# Questions for a Binder Interface: An Antibody Against ATP Synthase Subunit Delta

The target is ATP synthase subunit delta from Candidatus Buchananbacteria, possibly a single domain of it: MKVNTKAYAIALYETIKDAKGEQSKTAIANFVALLAKKNLLPSANKIMADFTRHYNQAEGIAAITAETAKALSSEEKDELIKNLKKITGKEIELETAVKPELIGGLKLKIGDALIDGSWQNQLSTLRKKLIS

The starting binder is an antibody Fv, a heavy and a light variable domain: VH: EVQLQESGPSLVKPSQTLSLTCSVTGDSKKRDFWSWIRKFPGNKLEYMGYISYLGNTNYHPSLKSRISITRDTSKNQYYLQLNSVTTEDTATYYCARNRLKYWGQGTSVTVSS VL: DIVLTQSPATLSVTPGDSVSLSCRASQSIDYNLHWYQQKSHESPRLLIKYAFLRNSGIPSRFSGSGSGTDFTLSINSVETEDFGMYFCQQSNQNPFTFGGGTKLEIK

Co-folded model of the target and the binder:
Amino acid sequence: MKVNTKAYAIALYETIKDAKGEQSKTAIANFVALLAKKNLLPSANKIMADFTRHYNQAEGIAAITAETAKALSSEEKDELIKNLKKITGKEIELETAVKPELIGGLKLKIGDALIDGSWQNQLSTLRKKLIS
Amino acid sequence: EVQLQESGPSLVKPSQTLSLTCSVTGDSKKRDFWSWIRKFPGNKLEYMGYISYLGNTNYHPSLKSRISITRDTSKNQYYLQLNSVTTEDTATYYCARNRLKYWGQGTSVTVSS
Amino acid sequence: DIVLTQSPATLSVTPGDSVSLSCRASQSIDYNLHWYQQKSHESPRLLIKYAFLRNSGIPSRFSGSGSGTDFTLSINSVETEDFGMYFCQQSNQNPFTFGGGTKLEIK
Repeated sequence: MKVNTKAYAIALYETIKDAKGEQSKTAIANFVALLAKKNLLPSANKIMADFTRHYNQAEGIAAITAETAKALSSEEKDELIKNLKKITGKEIELETAVKPELIGGLKLKIGDALIDGSWQNQLSTLRKKLIS
Repeated sequence: EVQLQESGPSLVKPSQTLSLTCSVTGDSKKRDFWSWIRKFPGNKLEYMGYISYLGNTNYHPSLKSRISITRDTSKNQYYLQLNSVTTEDTATYYCARNRLKYWGQGTSVTVSS
Repeated sequence: DIVLTQSPATLSVTPGDSVSLSCRASQSIDYNLHWYQQKSHESPRLLIKYAFLRNSGIPSRFSGSGSGTDFTLSINSVETEDFGMYFCQQSNQNPFTFGGGTKLEIK
């Protein structure tokens, strides 16, 4: 008896993708009420994860986490975003985290999945630009 | 509502470049994909490719060497160029957007000597 | 490339009949399957998005089902304006591809 969380996530996205301002809030509230009526609130976290994944795919967004040994300056973040847009061809939603144990390193993750098999070369090039 | 209109020549000679324009009017989503599709005689549809709102393109592999899709955001237009056409490029050409929700009326292009 | 196989190629029916059109993908495309109608001398019209969601303005007699590799478009009580070509299209991966179509015709 597994809930089809992908189907609910797709439906939510299609409801809100063209909504503006307060229409988005109303649509989300109605969706939460629907989940409550169907006893699906325990699945809400999974549905929201699937929604975020579908949203990013549909909107051409790469959600990237950058882990660095030291915090990035705002200028370094902007340059990273600029280069990531070029590498991925997508709009970038960047989150940063400081991991002091990284030795001279920059580690990039897209959501919970790895980039394609050639991303290590792209990362090396990007890292050189950020360090120089 | 969003409206799309294709324009360009209806007759092109073999080996020439086919150039088409899609003009867009109405409210449009900022983060969208701008597509070209063609329909061959015999009712076969081919997704030719798209250009994204960031200017990135993706083309059908069979067209990759001779297709170009570009956009002029100031004119709200996007363009198809198809080089070195043959009679096999005879088709009705459509522009579309919003994940193929909105389609132009189509423009018939014949490639003939 | 993902090949979409539509069957039957032609479906002859009387108005009022209920019909089902099939689209099979050469590999899993999850829910990334969309259905279009195209009448003579008209542009394609989006009917169903993501296998199961009716596009706005589409009559409730149209419905879609399936996921993975097997998909169905159902039309309950076909009306005279429903005759024409029906295409499926996948957006799971590039290049996006269309099926070969099903012609729905009278009689």

Every structure and every outcome below is computed; none is measured. Prefixes tell the chains apart: H: for the binder's heavy chain, L: for its light chain. Residues of the subunit are always called target residues. Numbering runs sequentially along each chain, so it can differ from standard antibody schemes.

The site has two halves. The light chain covers a helical face of the target. There L:Phe52 and L:Leu53 rest on target Ala7, Ile10 and Ala11, L:Tyr31 hydrogen-bonds to target Asn4, and L:Tyr50 lies against target Ile10, Glu14 and His54. Two charge pairs frame this patch: L:Asp30 with target Lys6, and L:Lys49 with target Glu14.

The heavy chain covers the stretch from target Ala58 to Ile61 and the strand and loop near target Gly89 to Glu91. H:Lys29 pairs with target Glu59, while H:Tyr53 and H:Arg99 hydrogen-bond to the target's backbone.

Each trial changes the reference, meaning the best design so far. A variant becomes the new reference only if it is predicted to do better.

## Trial 1. The ring at L:52

What happens with tyrosine in place of L:Phe52, in the second light-chain loop? The ring stays and a hydroxyl is added.

Result: Predicted binding is reduced, and the reference stands. L:Phe52 lies against target Ala7 and Ile10. L:Tyr52 keeps Ala7 and gains a hydrogen bond to its backbone, but loses Ile10. A likely reason is that a polar group is less at home on this greasy patch, and the new bond does not make up for it.

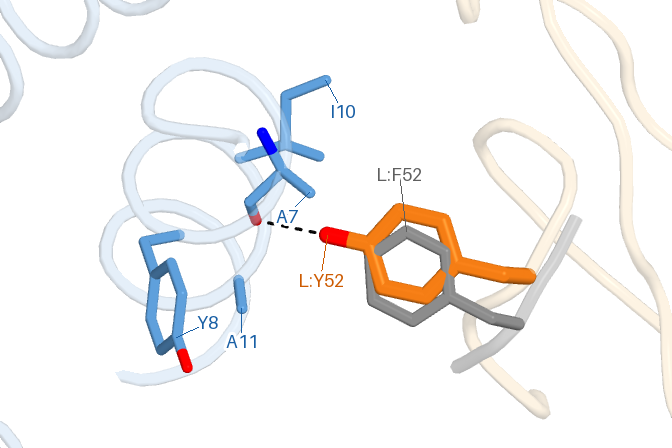
Tyrosine in place of L:Phe52, near target Ala7, Tyr8, Ile10 and Ala11; the old side chain is gray, the new one orange and the target's residues blue. Here and below, any dashes link polar atoms that lie close in one sampled model; some don't hold up in repeat predictions, and the text doesn't count them.

## Trial 2. Three light-chain loops at once

Can the light chain take leucine in place of L:Tyr31, aspartate in place of L:Tyr50 and glycine in place of L:Asn92 together? These sit in its first, second and third loops.

Result: Predicted affinity falls by a large margin, and the reference is kept. L:Tyr31 bonds to target Asn4 and rests on Lys6 and Ile10; L:Tyr50 covers Ile10, Glu14 and His54; L:Asn92 only grazes Gln57. The model finds no reliable placement for the variant, so its new contacts cannot be read. Aspartate near target Glu14 sets like charges close together, which may contribute, but the three effects cannot be separated.

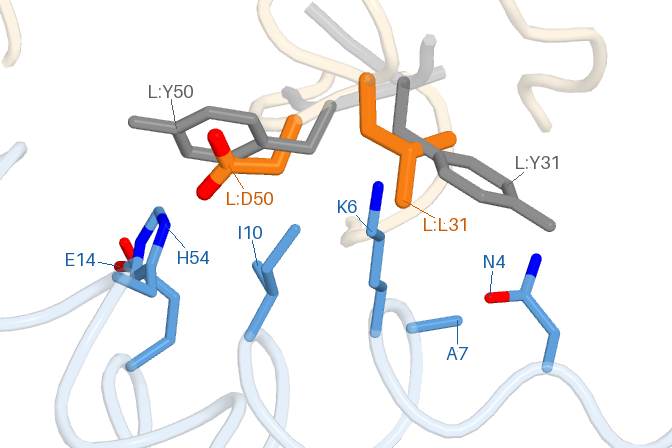
Leucine in place of L:Tyr31 and aspartate in place of L:Tyr50, near target Asn4, Lys6, Ala7, Ile10, Glu14 and His54.

## Trial 3. One positive charge for another

Does it matter which positive side chain sits in the first heavy-chain loop? This trial puts lysine in place of H:Arg31.

Result: Predicted binding is essentially unchanged, and the reference remains as it was. H:Arg31 lies against target Ile61, and H:Lys31 holds no lasting contact. H:Tyr53 also loses its hydrogen bond to the backbone of target Gly60. The contacts alone do not explain why these losses cost so little.

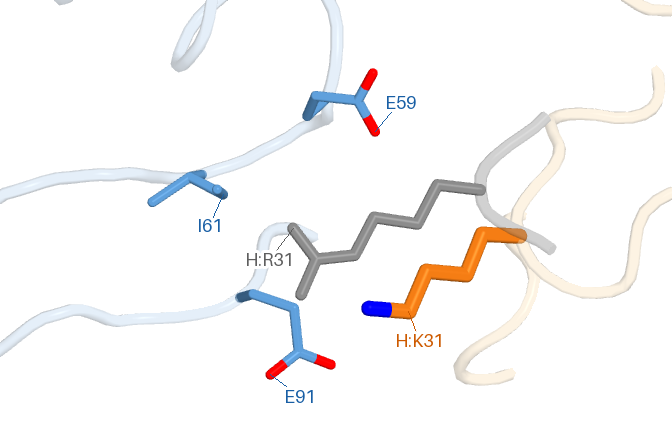
Lysine in place of H:Arg31, near target Glu59, Ile61 and Glu91.

## Trial 4. A charge at L:31

What if the first light-chain loop carries lysine in place of L:Tyr31, with nothing else altered?

Result: The replacement is predicted to destabilize the complex strongly, and it is not carried forward. L:Tyr31 combines a hydrogen bond to target Asn4 with contact against Lys6 and Ile10. The variant has no dependable modelled pose. A plausible cause is repulsion, since the new positive charge arrives beside target Lys6.

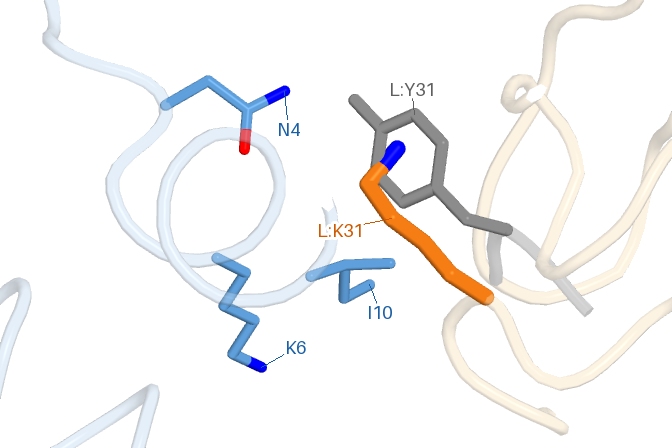
Lysine in place of L:Tyr31, near target Asn4, Lys6 and Ile10.

## Trial 5. Both chains together

How does the interface respond to serine in place of H:Asn98, tyrosine in place of H:Arg99 and leucine in place of L:Phe52? The first two lie in the third heavy-chain loop.

Result: The modelled interface deteriorates greatly, and the reference holds. H:Asn98 only brushes target Lys17, but H:Arg99 rests on Ala58 and bonds to its backbone, and L:Phe52 covers Ala7 and Ile10. No trustworthy pose emerges for the variant. Losing the arginine's charge or the phenylalanine's ring could each matter; this trial cannot say which.

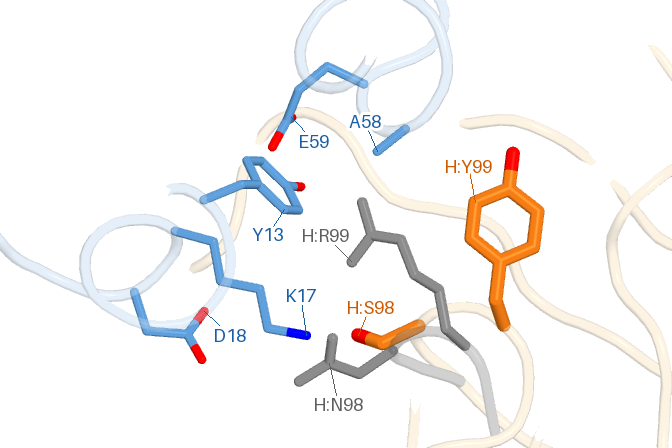
Tyrosine in place of H:Arg99 and serine in place of H:Asn98, laid onto the earlier design's pose, near target Tyr13, Lys17, Asp18, Ala58 and Glu59.

## Trial 6. A small polar group at L:52

Trial 1 keeps an aromatic ring at L:52. What does threonine in place of L:Phe52 do, alone?

Result: Predicted affinity is much lower, and the reference does not change. The phenylalanine's contacts with target Ala7 and Ile10 have no confident counterpart in the variant. Threonine is smaller and more polar, so it probably offers these greasy residues too little surface.

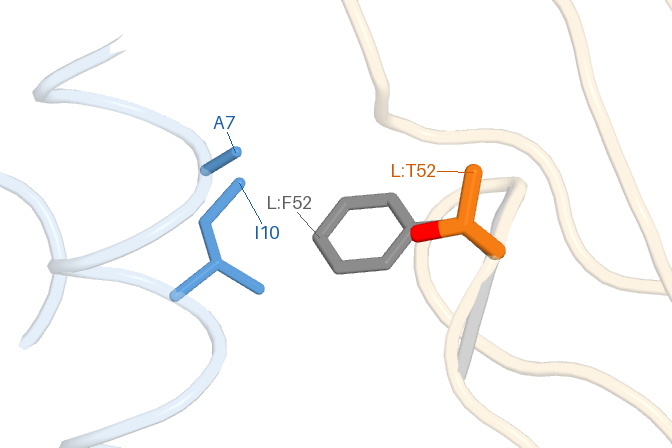
Threonine in place of L:Phe52, laid onto the earlier design's pose, near target Ala7 and Ile10.

## Trial 7. Smaller side chains on the light chain

Can tyrosine in place of H:Phe33 offset serine in place of L:Tyr31 and valine in place of L:Phe52?

Result: Predicted binding is sharply reduced, and the replacements are dropped. H:Phe33 only skims target Gly60, whereas L:Tyr31 and L:Phe52 together touch Asn4, Lys6, Ala7 and Ile10. The variant's position is too uncertain to interpret. Both light-chain replacements remove an aromatic ring, a likely loss of contact surface, though the share of each is unknown.

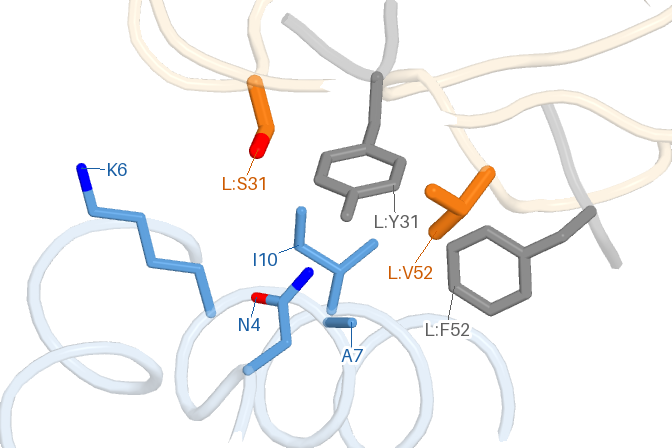
Serine in place of L:Tyr31 and valine in place of L:Phe52, near target Asn4, Lys6, Ala7 and Ile10.

## Trial 8. Charges around the helical patch

Are the light chain's charged residues dispensable? The trial sets glycine in place of L:Asp30, tryptophan in place of L:Lys49 and alanine in place of L:Leu53.

Result: Predicted affinity drops heavily, and the reference is retained. L:Asp30 pairs with target Lys6, and L:Lys49 with Glu14, although the lysine also sits near the like charge of Lys17. L:Leu53 covers Ile10, Ala11 and Glu14. The model cannot place the variant with confidence. Losing two charge pairs is a reasonable suspect, but the smaller alanine may share the blame.

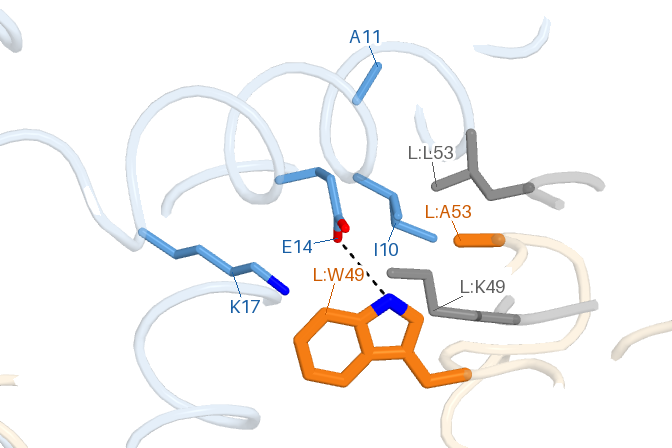
Tryptophan in place of L:Lys49 and alanine in place of L:Leu53, near target Ile10, Ala11, Glu14 and Lys17.

## Trial 9. New side chains in quieter positions

What follows from arginine in place of H:Ser52, leucine in place of H:Asn56 and tyrosine in place of L:Asn32? Neither H:Ser52 nor L:Asn32 has a lasting contact beforehand.

Result: Predicted binding is improved, and this variant becomes the reference. H:Arg52 forms a salt bridge with target Glu59 and bonds to its backbone. H:Leu56 trades contact with Gly89 for Lys90 and Glu91. L:Tyr32 bonds to His54 and rests on it and Gln57, while the backbone of L:Asn92 bonds to Gln57. H:Tyr53 gives up its bonds to Glu59 and Gly60 and its contact with Glu91. The new opposite-charge pair probably helps, but the gain belongs to the set.

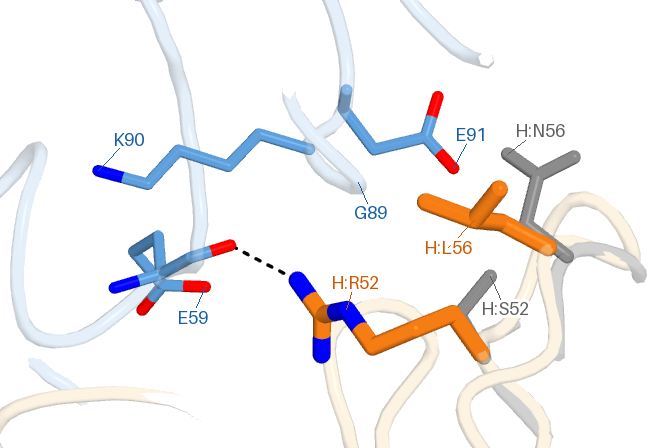
Leucine in place of H:Asn56 and arginine in place of H:Ser52, with the old binder laid onto the new pose, near target Glu59, Gly89, Lys90 and Glu91.

## Trial 10. Polarity at H:56

Does the new reference accept glutamine in place of H:Leu56, tyrosine in place of H:Asn98 and asparagine in place of L:Tyr31?

Result: The modelled interface is far weaker, and the reference from trial 9 stays. H:Leu56 rests on target Lys90 and Glu91, H:Asn98 just grazes Lys17 and Asp18, and L:Tyr31 still holds Asn4, Lys6 and Ile10. The variant yields no pose firm enough to compare. Loss of the aromatic ring at L:31 may weigh here, but no replacement is isolated.

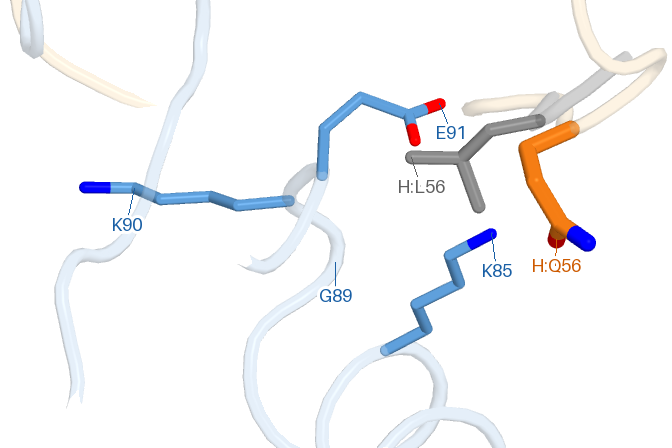
Glutamine in place of H:Leu56, laid onto the earlier design's pose, near target Lys85, Gly89, Lys90 and Glu91.

## Trial 11. Greasy or polar at H:54

What does serine in place of H:Leu54, in the second heavy-chain loop, do by itself?

Result: The replacement is predicted to stabilize the complex, and the variant is the new reference. H:Leu54 hardly meets target Glu91. H:Ser54 hydrogen-bonds through its side chain to Lys85 and Glu91, and through its backbone to Glu91 again. Nearby, H:Arg52 adds a bond to the backbone of Gly60, and both H:Arg52 and H:Tyr53 now rest on Glu91. A small polar side chain seems better matched to these charged neighbors than a greasy one.

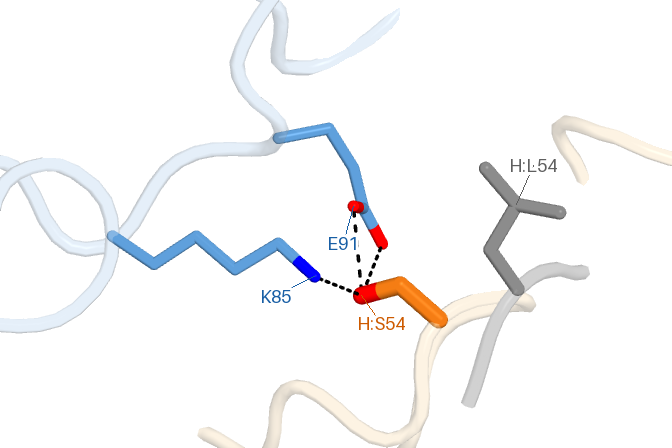
Serine in place of H:Leu54, near target Lys85 and Glu91.

## Trial 12. A new charge pair, at a price?

Can arginine in place of L:Tyr50 pay for asparagine in place of both H:Arg31 and H:Tyr53?

Result: Predicted affinity falls steeply, and the reference is unaltered. L:Arg50 does gain a salt bridge with target Glu14 and contact with Tyr13, keeping His54 but losing Ile10. H:Tyr50 and the backbone of L:Ser91 also gain hydrogen bonds, to the backbone of Gly89 and to Gln57. Against this, H:Arg31 loses its bond to Tyr55 and its contact with Glu59, and H:Tyr53 loses Glu91. H:Ser54 also loses its bond to Lys85. The shorter asparagines probably reach too little of the target, though the shares remain unresolved.

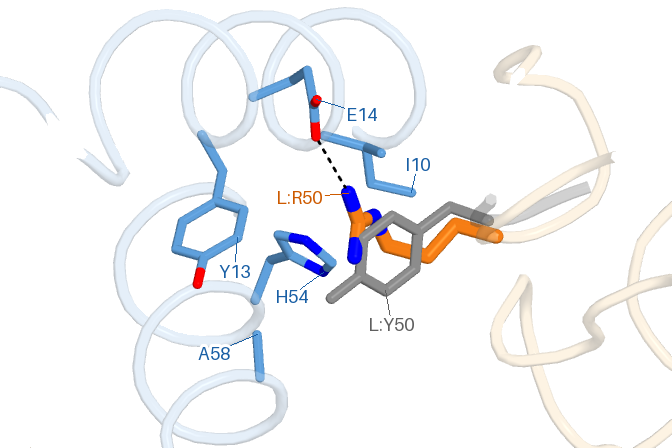
Arginine in place of L:Tyr50, near target Ile10, Tyr13, Glu14, His54 and Ala58.

## Trial 13. Reversing the charge at H:52

What if glutamate stands in place of H:Arg52, with isoleucine in place of H:Arg99 and tyrosine in place of L:Asp30?

Result: The set is predicted to destabilize the complex severely, and nothing is carried forward. H:Arg52 bonds to the backbone of target Glu59 and Gly60 and rests on Glu91; H:Arg99 pairs with Glu59; L:Asp30 pairs with Lys6. The variant cannot be placed reliably. Glutamate beside target Glu59 and Glu91 invites repulsion, a likely factor among three entangled ones.

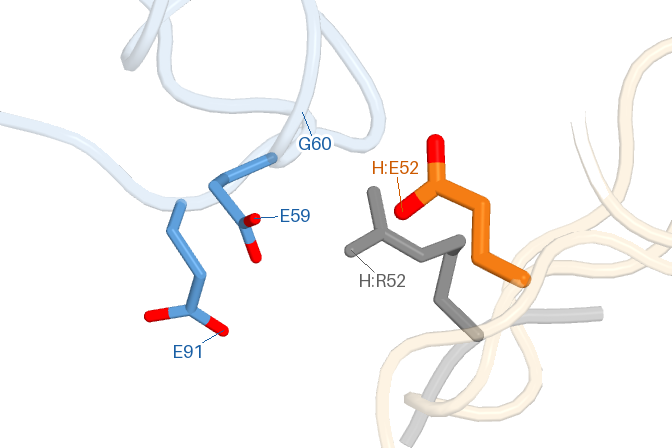
Glutamate in place of H:Arg52, near target Glu59, Gly60 and Glu91.

## Trial 14. Three contact positions revisited

How do aspartate in place of H:Leu56, asparagine in place of L:Tyr32 and tryptophan in place of L:Phe52 fare together?

Result: Predicted binding is greatly reduced, and the reference from trial 11 remains. H:Leu56 covers target Gly89, Lys90 and Glu91, L:Tyr32 bonds to His54 and rests on it and Gln57, and L:Phe52 still covers Ala7 and Ile10. None of these contacts can be traced with confidence in the variant. Aspartate near Glu91 may be unfavorable, but Lys90 is close too, so the cause stays open.

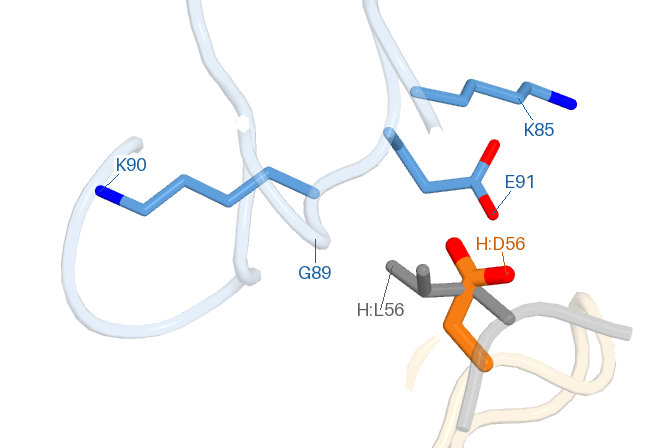
Aspartate in place of H:Leu56, near target Lys85, Gly89, Lys90 and Glu91.

## The best design

The best design overall is the variant from trial 11, predicted to bind far better than the start. It carries H:Arg52, H:Ser54, H:Leu56 and L:Tyr32. Its modelled interface earns moderate confidence: VH: EVQLQESGPSLVKPSQTLSLTCSVTGDSKKRDFWSWIRKFPGNKLEYMGYIRYSGLTNYHPSLKSRISITRDTSKNQYYLQLNSVTTEDTATYYCARNRLKYWGQGTSVTVSS VL: DIVLTQSPATLSVTPGDSVSLSCRASQSIDYYLHWYQQKSHESPRLLIKYAFLRNSGIPSRFSGSGSGTDFTLSINSVETEDFGMYFCQQSNQNPFTFGGGTKLEIK

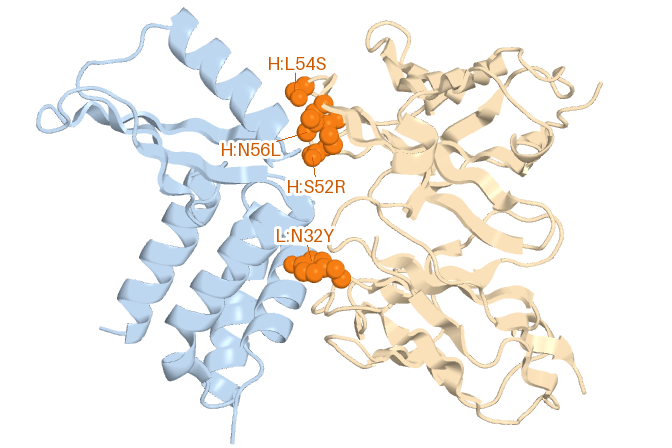
The whole final complex, with the target pale blue, the binder pale orange and the side chains that differ from the start shown as orange spheres.

## What this target wants from a binder

On the helical patch, the predictions favor phenylalanine at L:52, against target Ala7 and Ile10. Tyrosine and threonine each do worse alone; leucine, valine and tryptophan appear only in losing sets. Tyrosine suits L:31, where lysine alone is costly and the other replacements are tested only in company. L:Tyr50 and L:Leu53 appear to add useful cover, but no trial isolates them.

Around that patch, opposite charges look worth keeping: L:Asp30 for target Lys6 and L:Lys49 for Glu14. The evidence is again from combined replacements.

On the heavy side, target Glu59 and Glu91 call for positive or hydrogen-bonding partners. Arginine at H:52 and H:99 fits that need, and a negative charge at H:52 is best avoided. The clearest single lesson is serine over leucine at H:54, beside target Lys85 and Glu91. Leucine at H:56 and tyrosine at L:32 arrive in a winning set, so their own value is probable rather than shown. H:31 tolerates lysine in the starting design, but whether it still does in the final one is untested.